Biochemist: The target is acylphosphatase, a small enzyme that hydrolyses acyl phosphates.

Its sequence is: MERVTAVARGRVQGVGYRYYVSECAHATGIHGWVKNEPDGTVRIVAESSPAALDDFIRLAHARNDPVIRVDEITVEKGQATGEFHGFRVSW

The starting minibinder, 90 residues long, is: SKLMAAIAKVKKNLRAEVYGAFQYIAENADEDSPNVEKLDELQEEIMDIFVAVLKTNDPKKIAKYKKQVQAKIAKIKKVVDKEIAEKAAQ

Predicted structure:
Amino acid sequence: MERVTAVARGRVQGVGYRYYVSECAHATGIHGWVKNEPDGTVRIVAESSPAALDDFIRLAHARNDPVIRVDEITVEKGQATGEFHGFRVSW
Amino acid sequence: SKLMAAIAKVKKNLRAEVYGAFQYIAENADEDSPNVEKLDELQEEIMDIFVAVLKTNDPKKIAKYKKQVQAKIAKIKKVVDKEIAEKAAQ
Repeated sequence: MERVTAVARGRVQGVGYRYYVSECAHATGIHGWVKNEPDGTVRIVAESSPAALDDFIRLAHARNDPVIRVDEITVEKGQATGEFHGFRVSW
Repeated sequence: SKLMAAIAKVKKNLRAEVYGAFQYIAENADEDSPNVEKLDELQEEIMDIFVAVLKTNDPKKIAKYKKQVQAKIAKIKKVVDKEIAEKAAQ
């Protein structure tokens, strides 16, 4: 079980991206959260198996979405704490 | 096929309803609300059911799940609207 902290850049705020990320997380079994940042990026903290996290990050690029445009996702890996019990869109 | 196109349209419309409900929370509910836990629970339940809708092409299951999602969205709106009304009365 690993933890990923990811930052997505692009057209990712005001276009439903956080909710799309939640959809991806529920589909792949990811626990954690997603939040808009004041600098226009979206921060994601996610915990799961390495394989599930790899699938999740791939889906988070939203390559087939006509509105969401993700230019870059930077990923930092760490140890999971097990503290998350679902996936939340932070408000 | 025409059936698959109709199913895809139902899924697309339901996604818009789900995302709209989540956005309604984000725009209108306080982070320190006494309802945060209930709203979080409803959002988790809705997304789990919505993902189940996305994973099936059985029209009967889709109709059943759609009703469940819409009922929970109605609960979200009721909770948020009550919170708005209570704040306006302060």

Where does it sit on the target?

Structural biologist: Its first two helices lie against a target helix, from Arg18 to Ala27, and a loop running from Gly86 to Trp91. Every structure and binding outcome here is computed, not measured.

Biochemist: Each round edits the best design so far, the incumbent. What happens to affinity with Asp48→Ser?

Structural biologist: Predicted affinity falls sharply. Asp48, on the binder's second helix, only grazes target His26, yet the serine variant has no reliable placement. So light a contact doesn't explain the loss.

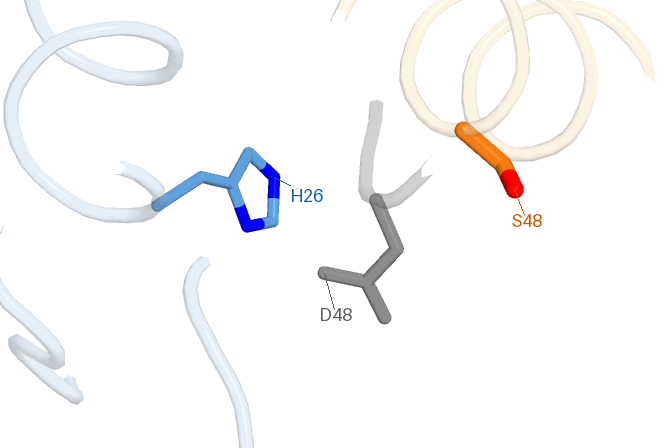
Asp48→Ser beside target His26, with the old side chain gray, the new one orange and the target's residues blue. Each close-up shows one of several predicted models, with close polar atoms joined by dashes; the text counts only contacts that most of the models share.

Biochemist: Would Glu44→Asn be worth keeping?

Structural biologist: Yes, predicted binding improves greatly, making this the incumbent. On the second helix, both residues hydrogen-bond to target His26 and the Phe87 backbone, but asparagine rests against His26 instead of Gly86 and Phe87. Binder Asp48 gains a hydrogen bond to His26, while Asp40 loses its salt bridge to target Arg88. The shorter, neutral amide may fit better between the target's helix and loop.

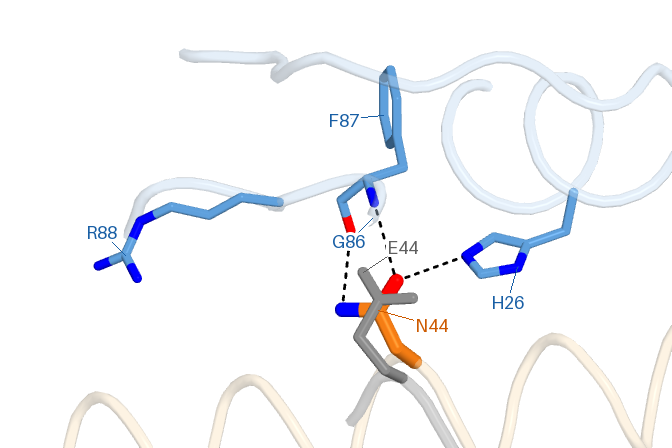
Glu44→Asn with target His26, Gly86, Phe87 and Arg88.

Biochemist: Is Val51→Thr likely to strengthen binding?

Structural biologist: No, it is predicted to weaken it greatly, leaving no dependable complex. Binder Val51 lies against target His26 and Ala27. Threonine swaps a methyl for a hydroxyl, which is probably costly to bury there.

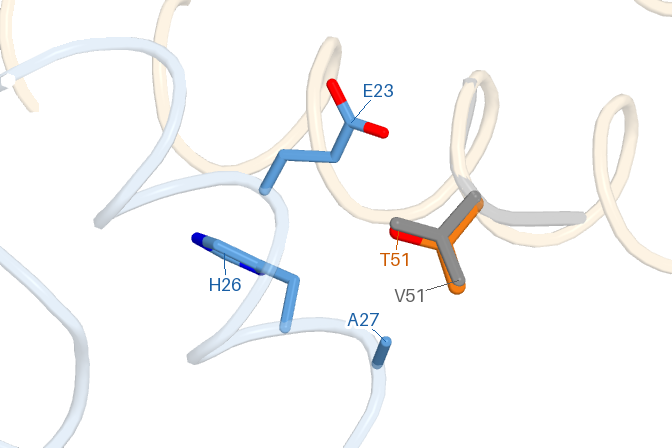
Val51→Thr overlaid on the incumbent's pose, with target Glu23, His26 and Ala27.

Biochemist: What does Asp40→Glu do to affinity?

Structural biologist: Computed affinity holds about steady, so Asp40 stays. Either acid leans on target Arg88. Binder Phe22 and Ala29 pick up contacts with target Val89 and Trp91 respectively, without evident benefit.

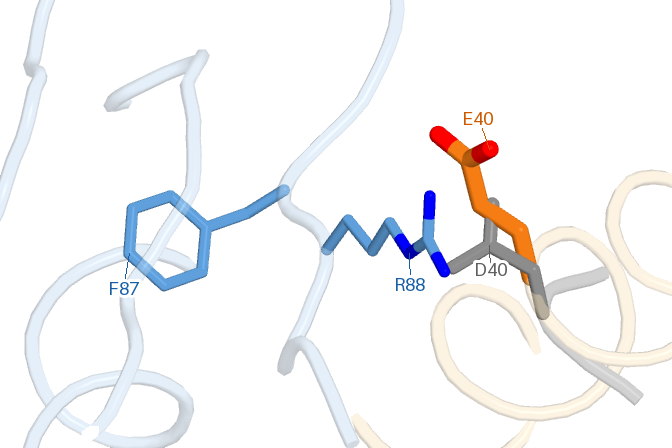
Asp40→Glu with target Phe87 and Arg88.

Biochemist: Would Leu54→Asn be worth adopting?

Structural biologist: No, modelled binding declines steeply. Leu54, further along the second helix, presses against target Glu23, and with asparagine the binder's position becomes uncertain. A small polar group presumably covers the glutamate's carbon stem poorly.

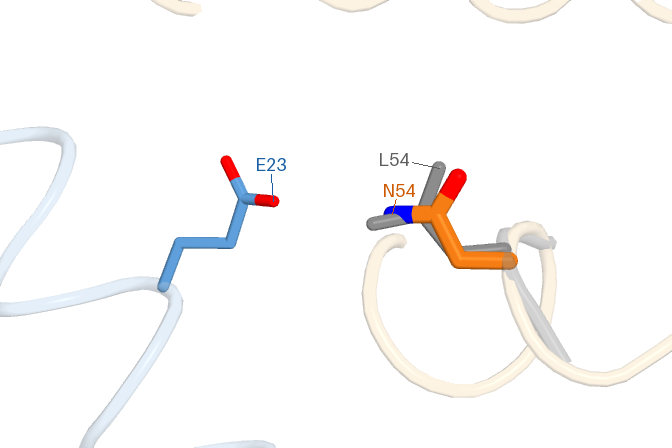
Leu54→Asn overlaid on the incumbent's pose, with target Glu23.

Biochemist: Is Glu31→Tyr likely to help binding?

Structural biologist: No, expect much weaker binding. Glu31, in the binder's connecting loop, just brushes target Trp91. Tyrosine does pack there, but the binder shifts and its Val36 loses contact with Trp91. The ring may disturb the existing fit.

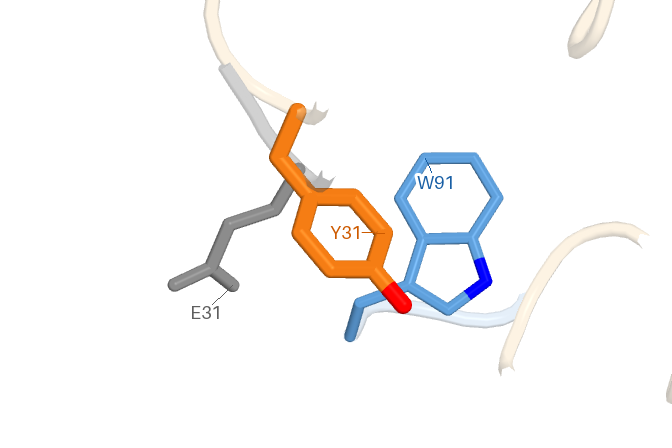
Glu31→Tyr beside target Trp91.

Biochemist: What happens when Met47→Leu is introduced?

Structural biologist: Predicted affinity drops heavily, and no convincing arrangement emerges. Met47, midway along the second helix, spans target Ser22, Glu23 and His26. Branched leucine, though also hydrophobic, probably cannot follow that surface as flexible methionine does.

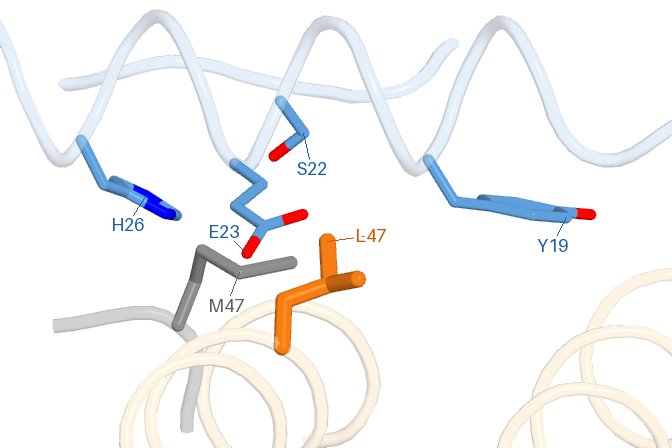
Met47→Leu with target Tyr19, Ser22, Glu23 and His26.

Biochemist: Would the binder's Tyr19→His be worth keeping?

Structural biologist: No, computed binding declines greatly. This first-helix tyrosine meets the target's own Tyr19 and hydrogen-bonds to its Glu23 and Tyr20 backbone. Histidine keeps all but the backbone bond, perhaps for lack of reach. Binder Gln23 and Leu54 also lose their packing on the target helix, although Asp40 regains its salt bridge.

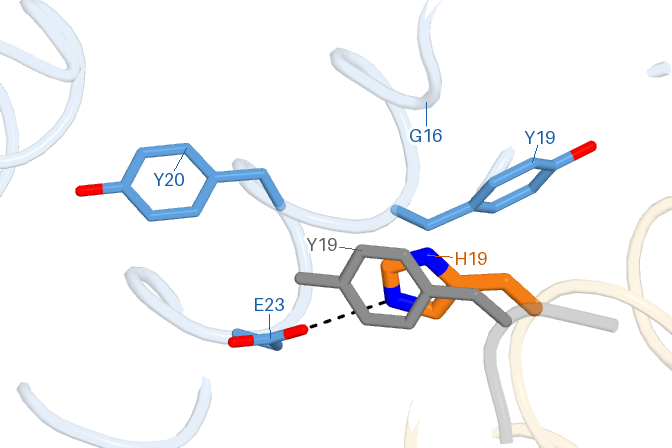
Binder Tyr19→His with target Gly16, Tyr19, Tyr20 and Glu23.

Biochemist: Is Leu54→Arg likely to strengthen binding?

Structural biologist: No, the prediction is weaker binding. Arginine still lies against target Glu23 and adds a salt bridge to it, while binder Arg15 gains one to target Asp65. Those gains don't explain the decline; possibly exposed charge pairs repay less than leucine's nonpolar packing.

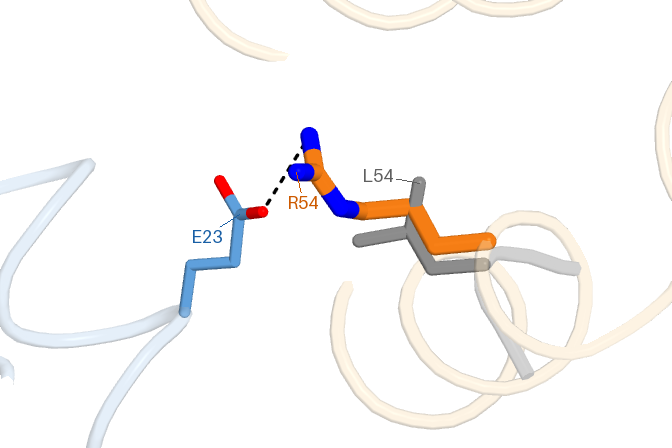
Leu54→Arg beside target Glu23.

Biochemist: How does affinity respond to Leu54→Gly?

Structural biologist: It is predicted to fall sharply, with no settled binding mode. Glycine removes the side chain covering target Glu23 and may also loosen the helix.

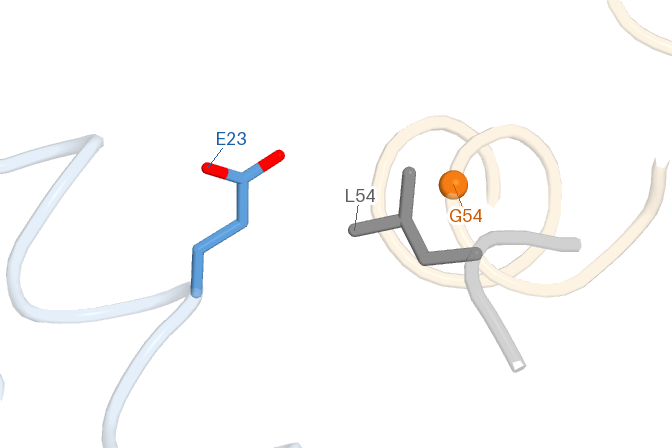
Leu54→Gly beside target Glu23.

Biochemist: Would the binder's Tyr19→Leu be worth adopting?

Structural biologist: No, modelled binding is far poorer, and the binder cannot be placed reliably. Leucine offers neither a ring for target Tyr19 nor a hydroxyl for Glu23 and the Tyr20 backbone, which plausibly accounts for it.

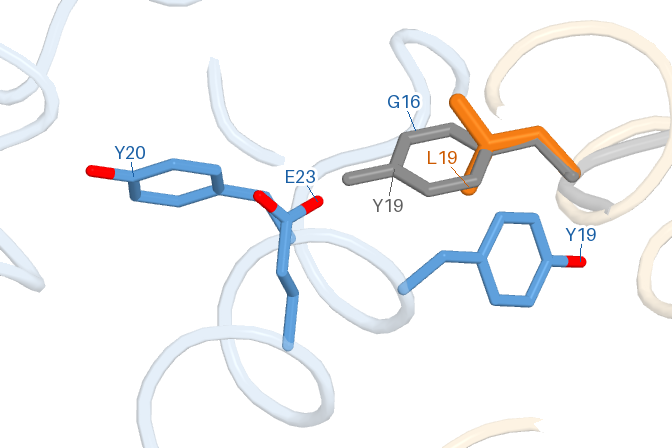
Binder Tyr19→Leu overlaid on the incumbent's pose, with target Gly16, Tyr19, Tyr20 and Glu23.

Biochemist: Is Phe50→His likely to tighten binding?

Structural biologist: No, it is expected to weaken it greatly. Phe50, on the second helix, hardly reaches target Glu23, whereas histidine packs against it, so the contacts give no explanation. Phenylalanine might support the binder's own core.

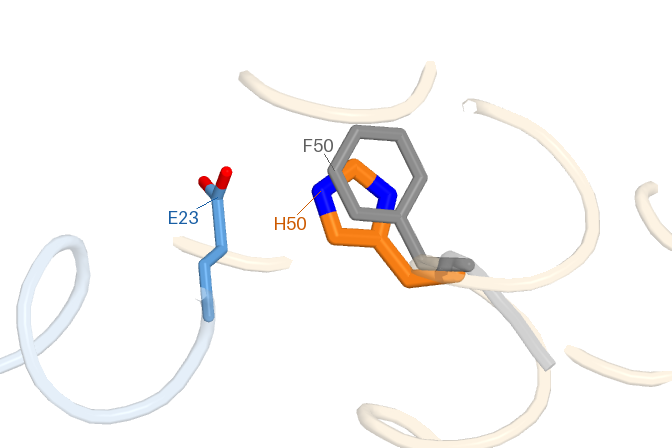
Phe50→His beside target Glu23.

Biochemist: What happens to affinity with Asp40→Ala?

Structural biologist: Predicted affinity rises, and the incumbent now carries Asp40→Ala/Glu44→Asn. Alanine still touches target Arg88. Binder Phe22 gains contact with target Val89, and Asn44 with target Gly86, while binder Tyr19 loses its backbone hydrogen bond. Glutamate also brought the Val89 contact, so alanine's advantage may instead lie in stabilizing the helix or shedding an unneeded charge.

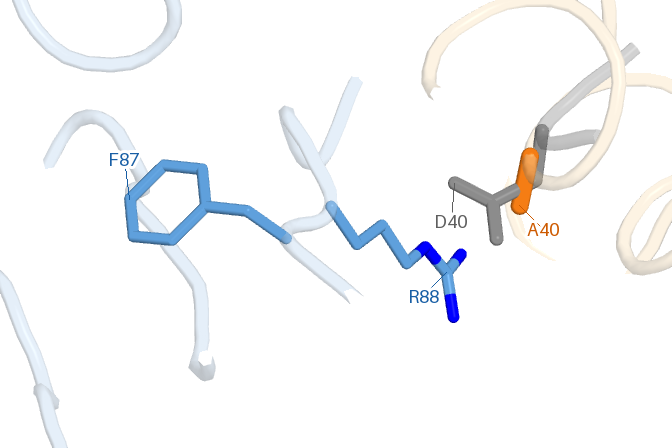
Asp40→Ala with target Phe87 and Arg88.

Biochemist: Would Glu31→Asp be worth keeping?

Structural biologist: No, computed binding declines steeply. Binder Glu31 merely skims target Arg88 and Trp91, yet shortening it by one carbon leaves no trustworthy complex. These contacts don't account for that.

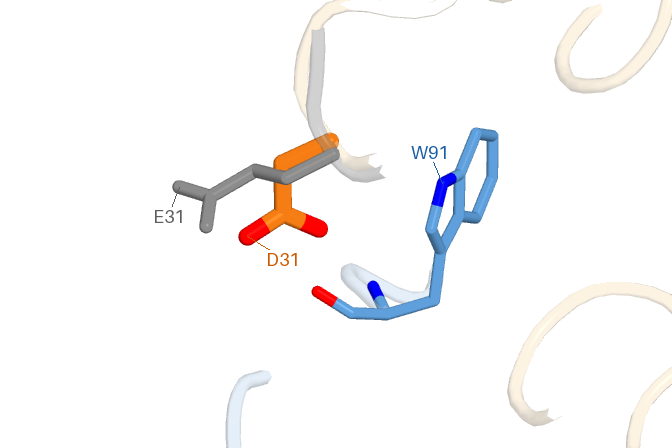
Glu31→Asp overlaid on the incumbent's pose, with target Trp91.

Biochemist: Is Arg15→Ala likely to strengthen binding?

Structural biologist: No, predicted binding is far weaker, and the placement is uncertain. Arg15, on the first helix, forms a salt bridge with target Glu23. Alanine cannot, probably leaving that acid short of a charged partner.

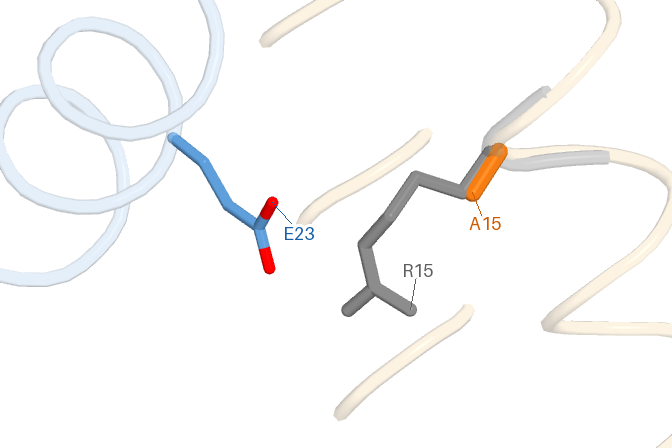
Arg15→Ala overlaid on the incumbent's pose, with target Glu23.

Biochemist: What does Tyr19→Leu do now that the binder carries Ala40?

Structural biologist: Modelled affinity again falls sharply, without a dependable fit. Here the tyrosine already lacks its backbone bond, suggesting that its packing with target Tyr19 and hydrogen bond to Glu23 matter in themselves.

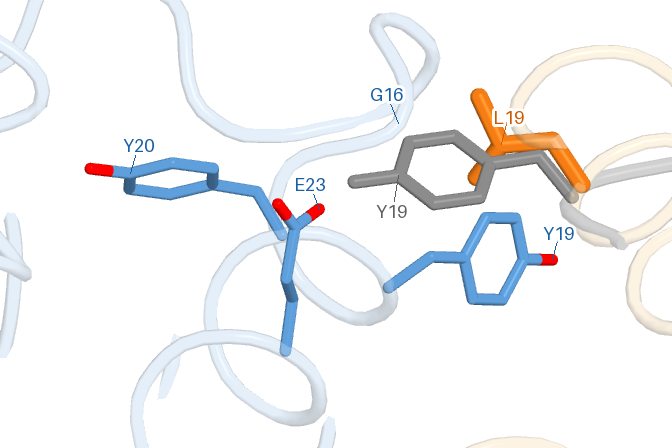
Binder Tyr19→Leu overlaid on the incumbent's pose, with target Gly16, Tyr19, Tyr20 and Glu23.

Biochemist: Would Asp48→Ser be worth adopting on this incumbent?

Structural biologist: Yes, predicted binding improves, and the edit is kept. Serine gives up aspartate's hydrogen bond to target His26, scarcely touching it, and binder Asn44 loses its packing against His26 and Gly86. However, binder Tyr19 regains its bond to the target's Tyr20 backbone, and binder Glu37 forms a salt bridge with target Arg88. This edit was very damaging in the first round, so its effect apparently depends on Asn44, Ala40 or both.

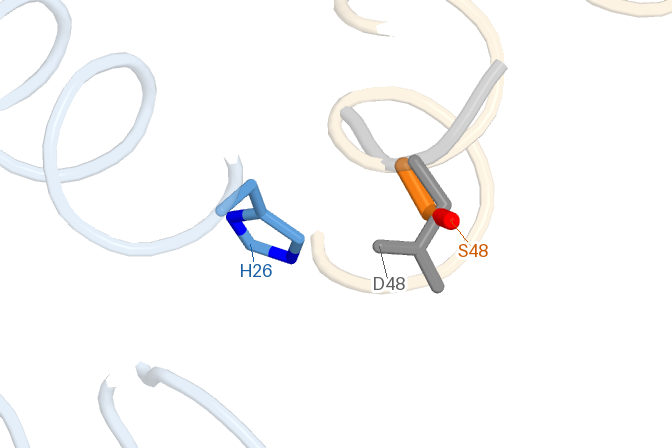
Asp48→Ser beside target His26.

Biochemist: Which design comes out best?

Structural biologist: The one carrying Asp40→Ala/Glu44→Asn/Asp48→Ser. It has a confidently modelled interface and is predicted to bind far better than the start.

Its sequence is: SKLMAAIAKVKKNLRAEVYGAFQYIAENADEDSPNVEKLAELQNEIMSIFVAVLKTNDPKKIAKYKKQVQAKIAKIKKVVDKEIAEKAAQ

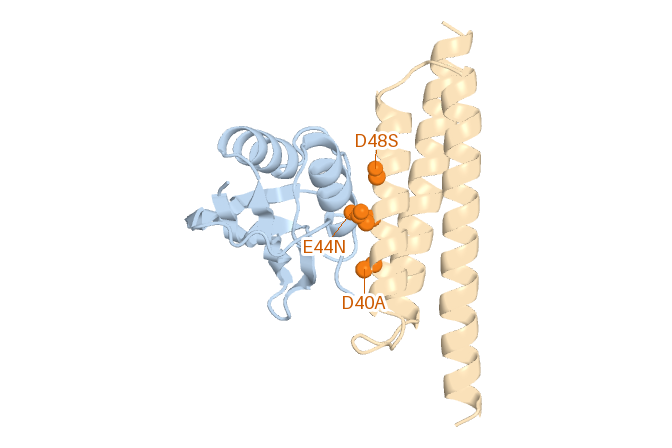
The whole final complex, target pale blue and binder pale orange, with side chains that differ from the start as orange spheres.

Biochemist: So what does this target want from a binder?

Structural biologist: The predictions favor surrounding target Glu23 with a positive charge at binder position 15, a hydrogen-bonding tyrosine at 19, and nonpolar side chains: flexible Met47, Phe50, Val51 and Leu54. They favor a short neutral amide at 44, linking target His26 to the Phe87 backbone, alanine at 40 and, with those in place, serine at 48. Binder Phe22 and Gln23 meet target Tyr19, while Ile25, Val36, Leu39 and Gln43 surround target Trp91, though no round tests those positions.

They argue against polar replacements at binder positions 50, 51 and 54, glycine at 54, leucine at 47, trimming Arg15 or Tyr19, and tyrosine or aspartate in place of Glu31. An added contact, even a salt bridge, does not by itself mean better predicted binding.